# Editing a nanobody against a BppU N-terminal domain protein

The target is a BppU N-terminal domain-containing protein from a Gammaproteobacteria bacterium: MASCAEEIHVGDIGTVFRIALTDCDVAVDLTGATTLEIIFLKPDATSVTKTATLFGVATDGVIQYSTIADDLDTAGIWKMQAKITLPTGTWSSDVEKFRVYTNLV

The starting binder was a 116-residue nanobody: QVQLQESGGGLVQAGGSLRLSCVASGRGYRIGRGVWFRQAPGKERKFVAAIEDGVTNYAESVKGRFTISRDNAKNTVHLQMNSLKPEDTAVYYCHSAGDYDLEGYWGKGTQVTVSS

Structure prediction before any mutation:
């Protein structure tokens, strides 16, 4: 079975990362959140935290971040995790991995 | 509890080689990402090399001289250091995180001394 998948490359701008937050398979209601963040861990073990935005409505429990210049600066295996502050407390997503590839030049 | 133990450090003449090992122990813990850092006296800790899912990364100062590798059966990460220079003198630290974990564990370090 053939598929078309776009790989992420160093220097890509506008790559969208979306994280759905669930609690026992139920979307976490993000209404009233004071912070929406995605933590990225780079291949060299440094981390950066980005301010994320909602994707869709707050009750869907999805946040996103679109990359800008110099965000995707290192090829290798990256990890990401959402971190949300609600009036009721803080929530963290599961950690996800993704790969960033080198460019030809 | 999970512990990382480095070994293989020591004194070596410039141009020589050393092989560092970092073994993880603690029931159920498997190294996902293995990272080596080093810290020279009076300086900040610096990244040396990392391996995860067979993908390697190296600091520019060590590319071509150091090789990171992994033995999953022994839950061990290795750093083969060739063509050593006095500037490679430092305490070398192992850091490891599991596949789905941003925090991780640090070893206590092993001294590498390269004499001129």
């Amino acid at each position: 079975m053939a598929s078309c998948a776009e790989e992420i490359h160093v220097g890509d701008i506008g790559t969208v990362f979306r994280i759905a937050l669930t609690d026992c398979d139920v979307a976490v209601d993000l209404t009233g959140a004071t912070t929406l963040e995605i933590i990225f861990l780079k291949p060299d073990a440094t981390s950066v935290t980005k301010t994320a935005t909602l994707f869709g409505v707050a009750t869907d429990g999805v946040i996103q971040y679109s990359t800008i210049a110099d965000d995707l600066d290192t090829a290798g295996i990256w990890k990401m995790q959402a971190k949300i502050t609600l009036p009721t407390g803080t929530w963290s997503s599961d950690v996800e991995k993704f790969r960033v590839y080198t460019n030809l030049v | 509890q999970v512990q990382l133990q480095e070994s293989g450090g020591g004194l070596v003449q410039a141009g020589g080689s050393l092989r560092l090992s970092c073994v993880a122990s603690g029931r159920g813990y498997r190294i996902g990402r293995g990272v080596w850092f080093r810290q020279a006296p009076g300086k900040e800790r610096k990244f040396v090399a990392a391996i995860e899912d067979g993908v390697t990364n190296y600091a520019e100062s060590v590319k071509g001289r150091f090789t990171i590798s992994r033995d999953n059966a022994k839950n061990t990460v290795h750093l083969q250091m060739n063509s050593l220079k006095p500037e490679d003198t430092a305490v070398y630290y192992c850091h490891s995180a599991g596949d789905y974990d941003l925090e991780g564990y640090w070893g206590k370090g092993t001294q590498v001394t390269v004499s001129s």

The target's site combines strand residues (I39, L41, A45, I77, K79, Q81, K97, R99) with loop residues (P43, D44, T74, A75, G76, V95), mixing hydrophobic surface with positive charge. Numbering is sequential along each chain, not an antibody scheme.

All structures and binding effects here were computed, not measured. Each design was compared with the parent, the best design up to that point.

## Design 1: D99→W

Predicted binding was reduced, and the complex had no reliable pose. In CDR3, D99 had formed a salt bridge with target K97. Tryptophan is uncharged and much bulkier, and either property could have mattered.

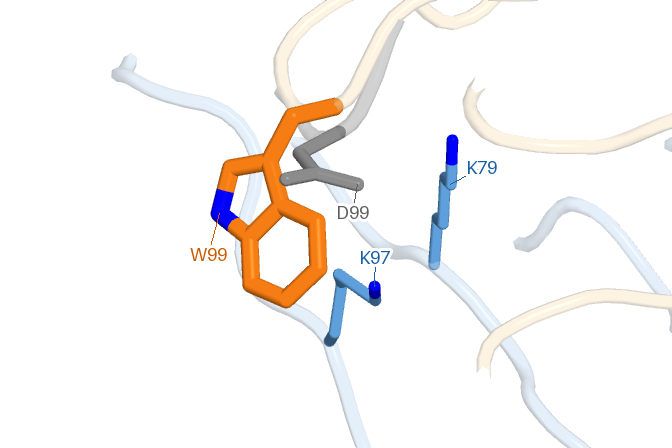
D99→W near target K79 and K97, with the old side chain gray, the new one orange and target residues blue. Only one of the repeated predictions is pictured each time, with dashes for its possible hydrogen bonds; the description keeps to bonds found in a majority of the models.

## Design 2: Y100→F

Removing this CDR3 hydroxyl left predicted binding essentially unchanged. Tyrosine had packed against target V95, whereas phenylalanine only grazed it. The parent kept Y100.

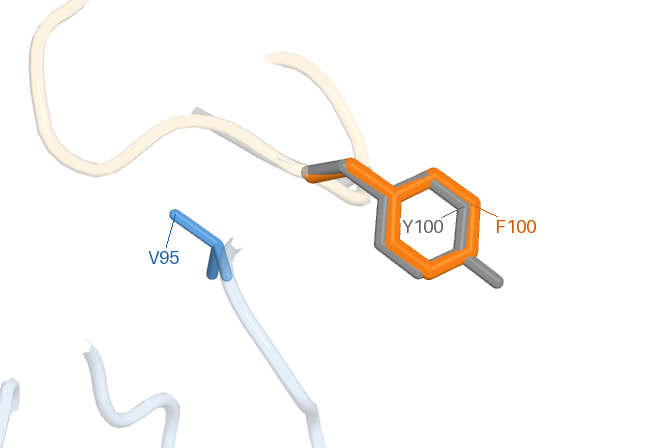
Y100→F beside target V95.

## Design 3: N57→V

This CDR2 edit was predicted to stabilize the complex. Asparagine had hydrogen-bonded to the backbone of target A75; valine instead packed against target P43. Binder D53 and V55 also gained packing on target I77 and G76, respectively, and binder D101 gained a backbone hydrogen bond to target K79.

A small hydrophobic group against the proline ring was apparently worth more than the polar contact. This design became the parent.

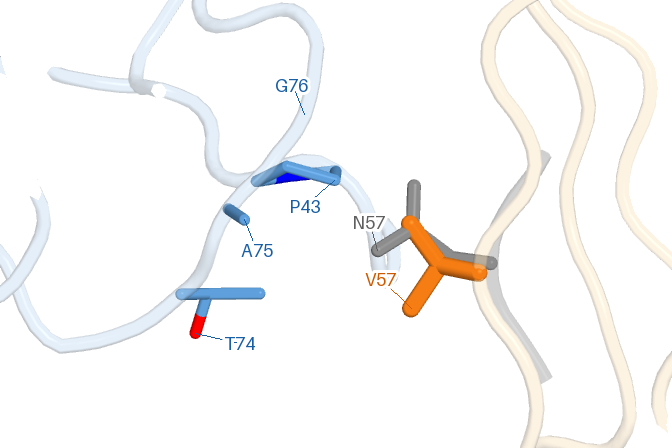
N57→V with target P43, T74, A75 and G76.

## Design 4: A50→M

Predicted binding fell sharply. In CDR2, A50 had only brushed target P43. A longer side chain might have crowded that spot, but methionine gave no dependable pose to check.

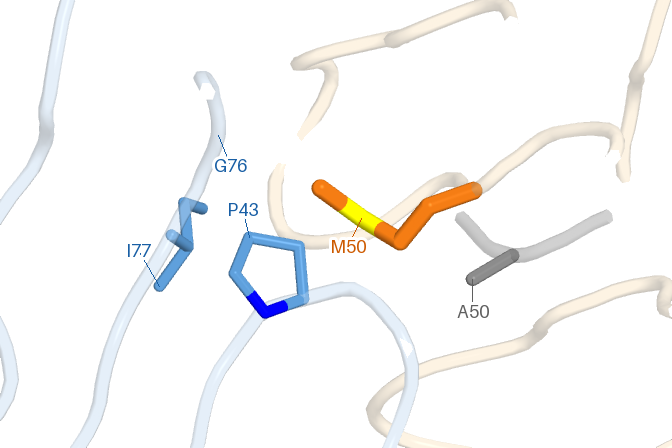
A50→M near target P43, G76 and I77.

## Design 5: R33→Y + V55→R + V57→D

The trio was predicted to destabilize the complex greatly, leaving its arrangement uncertain. In CDR1, R33 had contacted target L41 and the K42 backbone. The two valines had covered target P43, G76, I77 and R99. Charges may suit that surface poorly, especially arginine beside target R99, but no edit was isolated here.

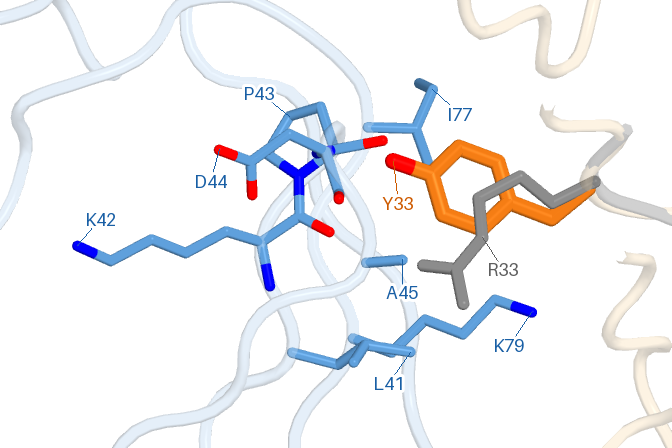
R33→Y laid onto the parent's pose, near target L41, K42, P43 and K79.

## Design 6: E52→Q + G98→V + L102→Y

This design was predicted to bind much more weakly and could not be placed reliably. Glutamine removed the charge behind E52's salt bridges to target K79 and K97. Valine added bulk where the G98 backbone had bonded to target K79, and tyrosine replaced a leucine nestled against target L41, K79, Q81 and V95. Any of these could have contributed.

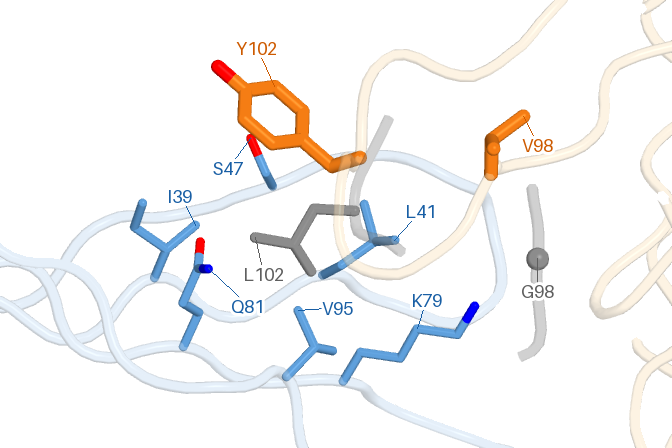
L102→Y and G98→V laid onto the parent's pose, near target L41, K79, Q81 and V95.

## Design 7: E52→M + A97→G + Y100→S

Predicted binding was greatly reduced, with no trustworthy pose. The binder gave up E52's charge and the Y100 ring, which had rested on target V95 and K97. Binder A97 had made no consistent contact. The individual effects could not be separated.

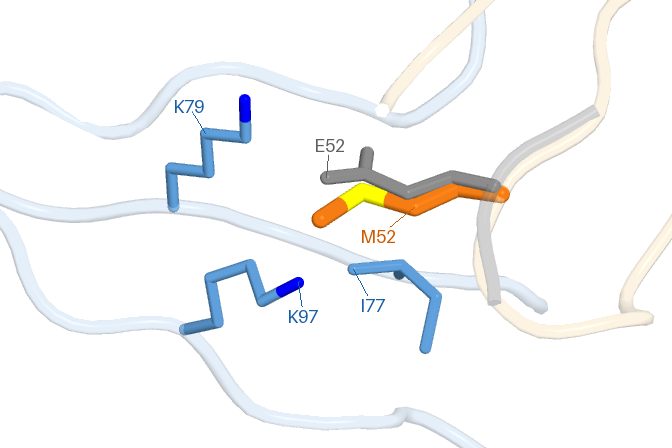
E52→M laid onto the parent's pose, beside target I77, K79 and K97.

## Design 8: V55→N + D101→M + L102→Y

The model predicted far weaker binding and did not settle on a placement. Position 55 turned polar beside target I77, while position 102 grew bulkier. D101 had bonded to target K79 through its backbone, so the effect of its new side chain was unclear.

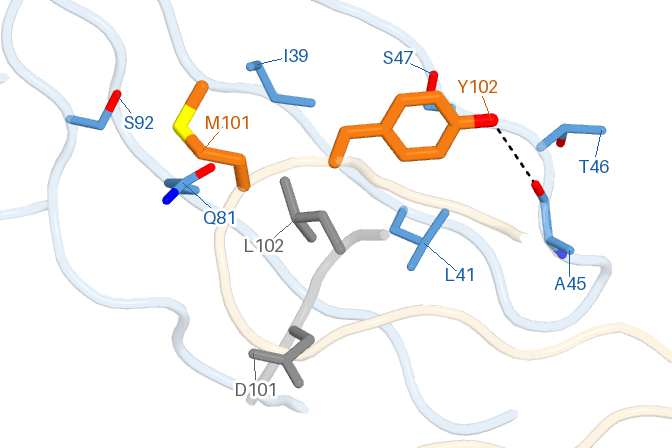
L102→Y and D101→M near target I39, L41, S47 and Q81.

## Design 9: A50→F

Phenylalanine reduced predicted binding. It reached target P43 and I77, and binder R33, F37 and H95 gained contacts too. However, binder D53 lost its packing on target I77, and V55 its packing on G76.

Both larger residues tried here fared worse than alanine, suggesting that filling this space disturbs the surrounding fit.

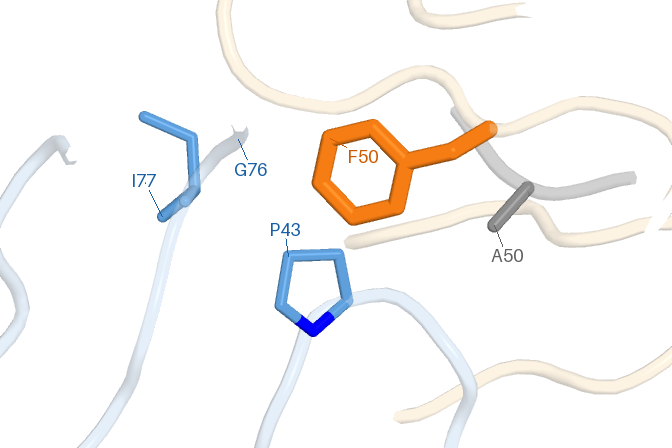
A50→F against target P43, G76 and I77.

## Design 10: V55→W + D99→E + D101→W

Strong destabilization was predicted, and the pose was unresolved. Tryptophans replaced the compact V55 beside target I77 and the D101 near target K79. Glutamate kept the charge that had paired D99 with target K97, but lengthened its reach. Crowding was plausible, though not traceable to one edit.

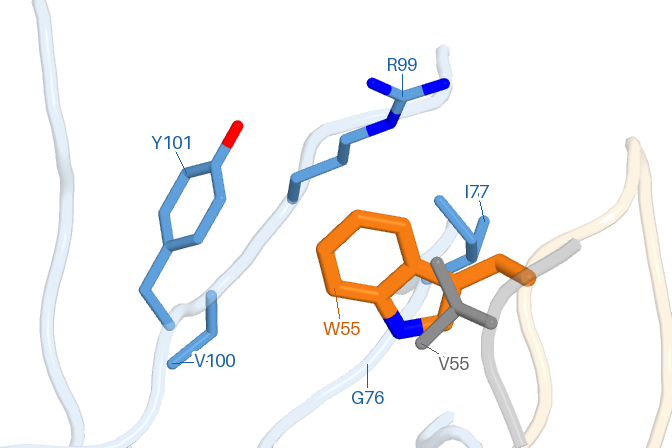
V55→W near target G76, I77 and R99.

## Design 11: Y100→F

Retried in the V57 parent, this edit again left predicted binding about the same. Both rings packed on target V95 and K97, suggesting that the hydroxyl added little. Y100 stayed.

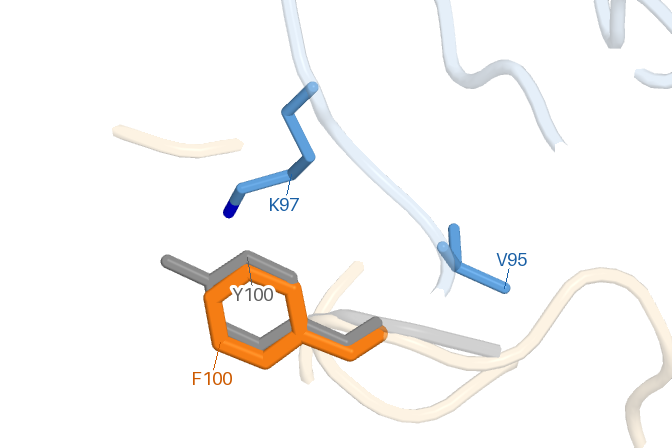
Y100→F with target V95 and K97.

## Design 12: R33→Y

Tyrosine alone was predicted to tighten binding. It kept arginine's contacts with target L41 and the K42 backbone, and added packing on K79 and hydrogen bonds to the P43 and A45 backbones. Binder D99 gained a backbone bond with target V95, while D53, V55 and G98 each lost some contact.

A neutral ring probably suited this spot better than a positive charge near target K79. This became the parent, and it suggested that design 5 had suffered from its other edits or their combination.

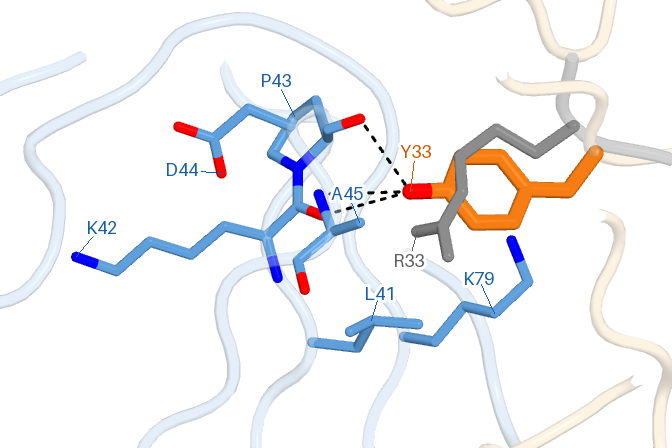
R33→Y among target L41, K42, P43, A45 and K79.

## Design 13: E52→F

Predicted binding dropped steeply, and no convincing pose emerged. Phenylalanine could not replace the salt bridges to target K79 and K97. Every design lacking E52 fared far worse, consistent with a need for negative charge here, although the ring's bulk may also have hurt.

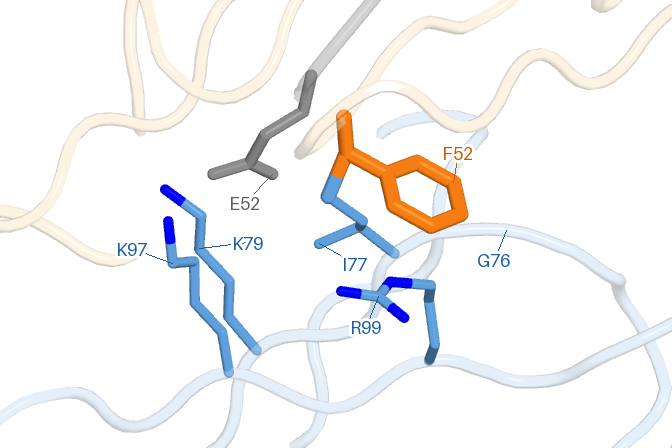
E52→F near target I77, K79 and K97.

## Design 14: H95→K

Lysine was predicted to destabilize the complex. Binder H95 had made no lasting contact, and its replacement merely skimmed target A45. Binder Y33 lost its packing on target K79, and D99 traded its backbone bond with target V95 for a salt bridge to K97. Binder G98 regained its bond to target K79. These mixed changes did not clearly explain the loss.

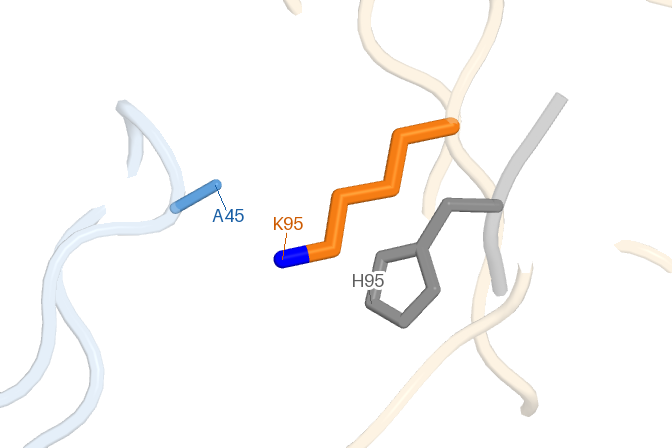
H95→K beside target A45.

## Design 15: Y33→W + A50→F + L102→W

Much weaker binding was predicted, without a credible pose. All three side chains grew: Y33 and A50 near target P43, and L102 against target I39, L41 and V95. A50→F had already been unfavorable alone, but its share here was unknown.

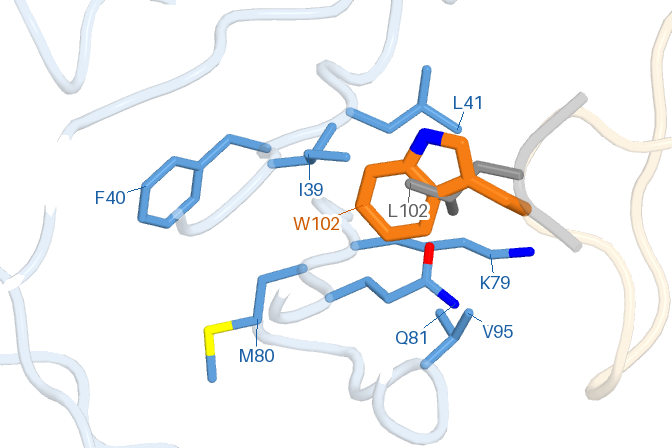
L102→W near target I39, L41, K79, Q81 and V95.

## Design 16: Y33→W

On its own, tryptophan reduced predicted binding. It packed on target L41, P43, A45 and K79 but made none of tyrosine's hydrogen bonds to the target backbone, and binder V57 lost contact with target P43. A larger ring apparently could not compensate.

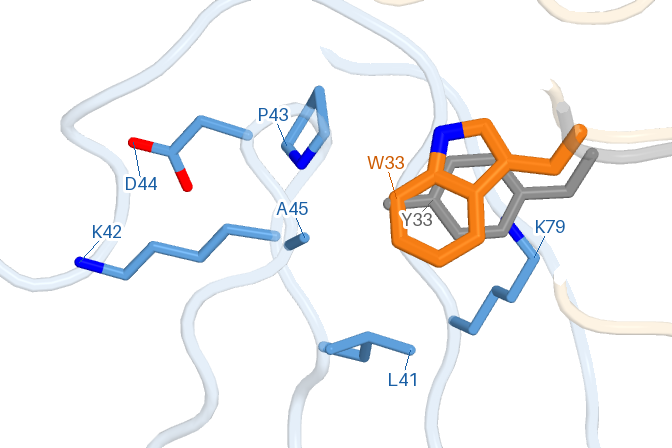
Y33→W among target L41, K42, P43, A45 and K79.

## Design 17: V35→G + D99→S + D101→E

Predicted binding was greatly improved. Position 99 exchanged its backbone bond with target V95 for a hydrogen bond to target K97. The backbones of binder G98, S99 and E101 all bonded to target K79, whereas D101 had only grazed target V95.

Neither residue at position 35 made steady contact. Binder F37 gained packing on target D44. Binder Y33 gained packing on target P43, but lost its K79 packing and its bonds to K42 and A45.

CDR3 may have settled more snugly around the target's lysines, though no single edit could be credited. All three were kept.

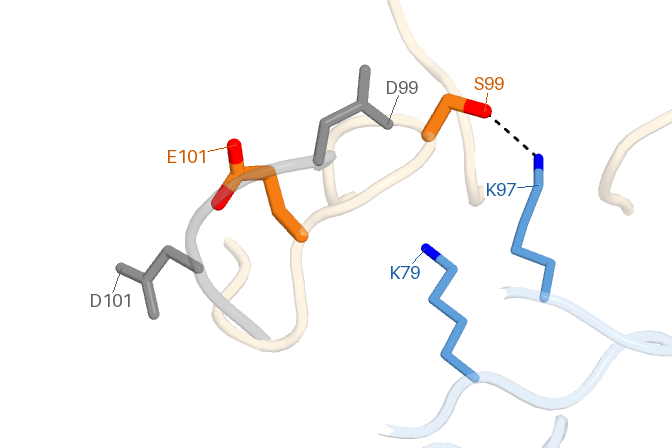
D99→S and D101→E near target K79 and K97, with the old binder laid onto the new pose.

## What this target wants from a binder

Design 17 was the best overall, with a confidently modelled interface and far tighter predicted binding than the start. It carried R33→Y + V35→G + N57→V + D99→S + D101→E: QVQLQESGGGLVQAGGSLRLSCVASGRGYRIGYGGWFRQAPGKERKFVAAIEDGVTVYAESVKGRFTISRDNAKNTVHLQMNSLKPEDTAVYYCHSAGSYELEGYWGKGTQVTVSS

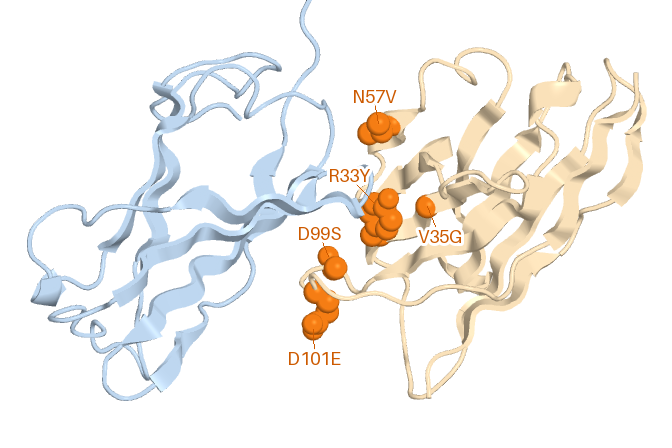
The final complex, with the target pale blue, the binder pale orange and side chains differing from the start as orange spheres.

The predictions favor acidic side chains facing the target's lysines: binder E52 paired with K79 and K97, and D53 with K97. They also favor a CDR3 backbone able to hydrogen-bond to target K79, as in the design with G98, S99 and E101.

Around that polar center, they favor modest hydrophobic residues: binder V55 on target I77, V57 on P43, and L102 against I39, L41 and V95. Tyrosine suited binder position 33, where it packed and hydrogen-bonded at target P43, while either tyrosine or phenylalanine served at binder position 100. Framework F37 and F47 covered target D44 but were never varied.

The predictions argue against removing the binder's E52 charge, enlarging A50, placing tryptophan at 33 or 99, or placing lysine at 95. Bulkier residues at 55 and 102 also fared poorly, though only alongside other edits.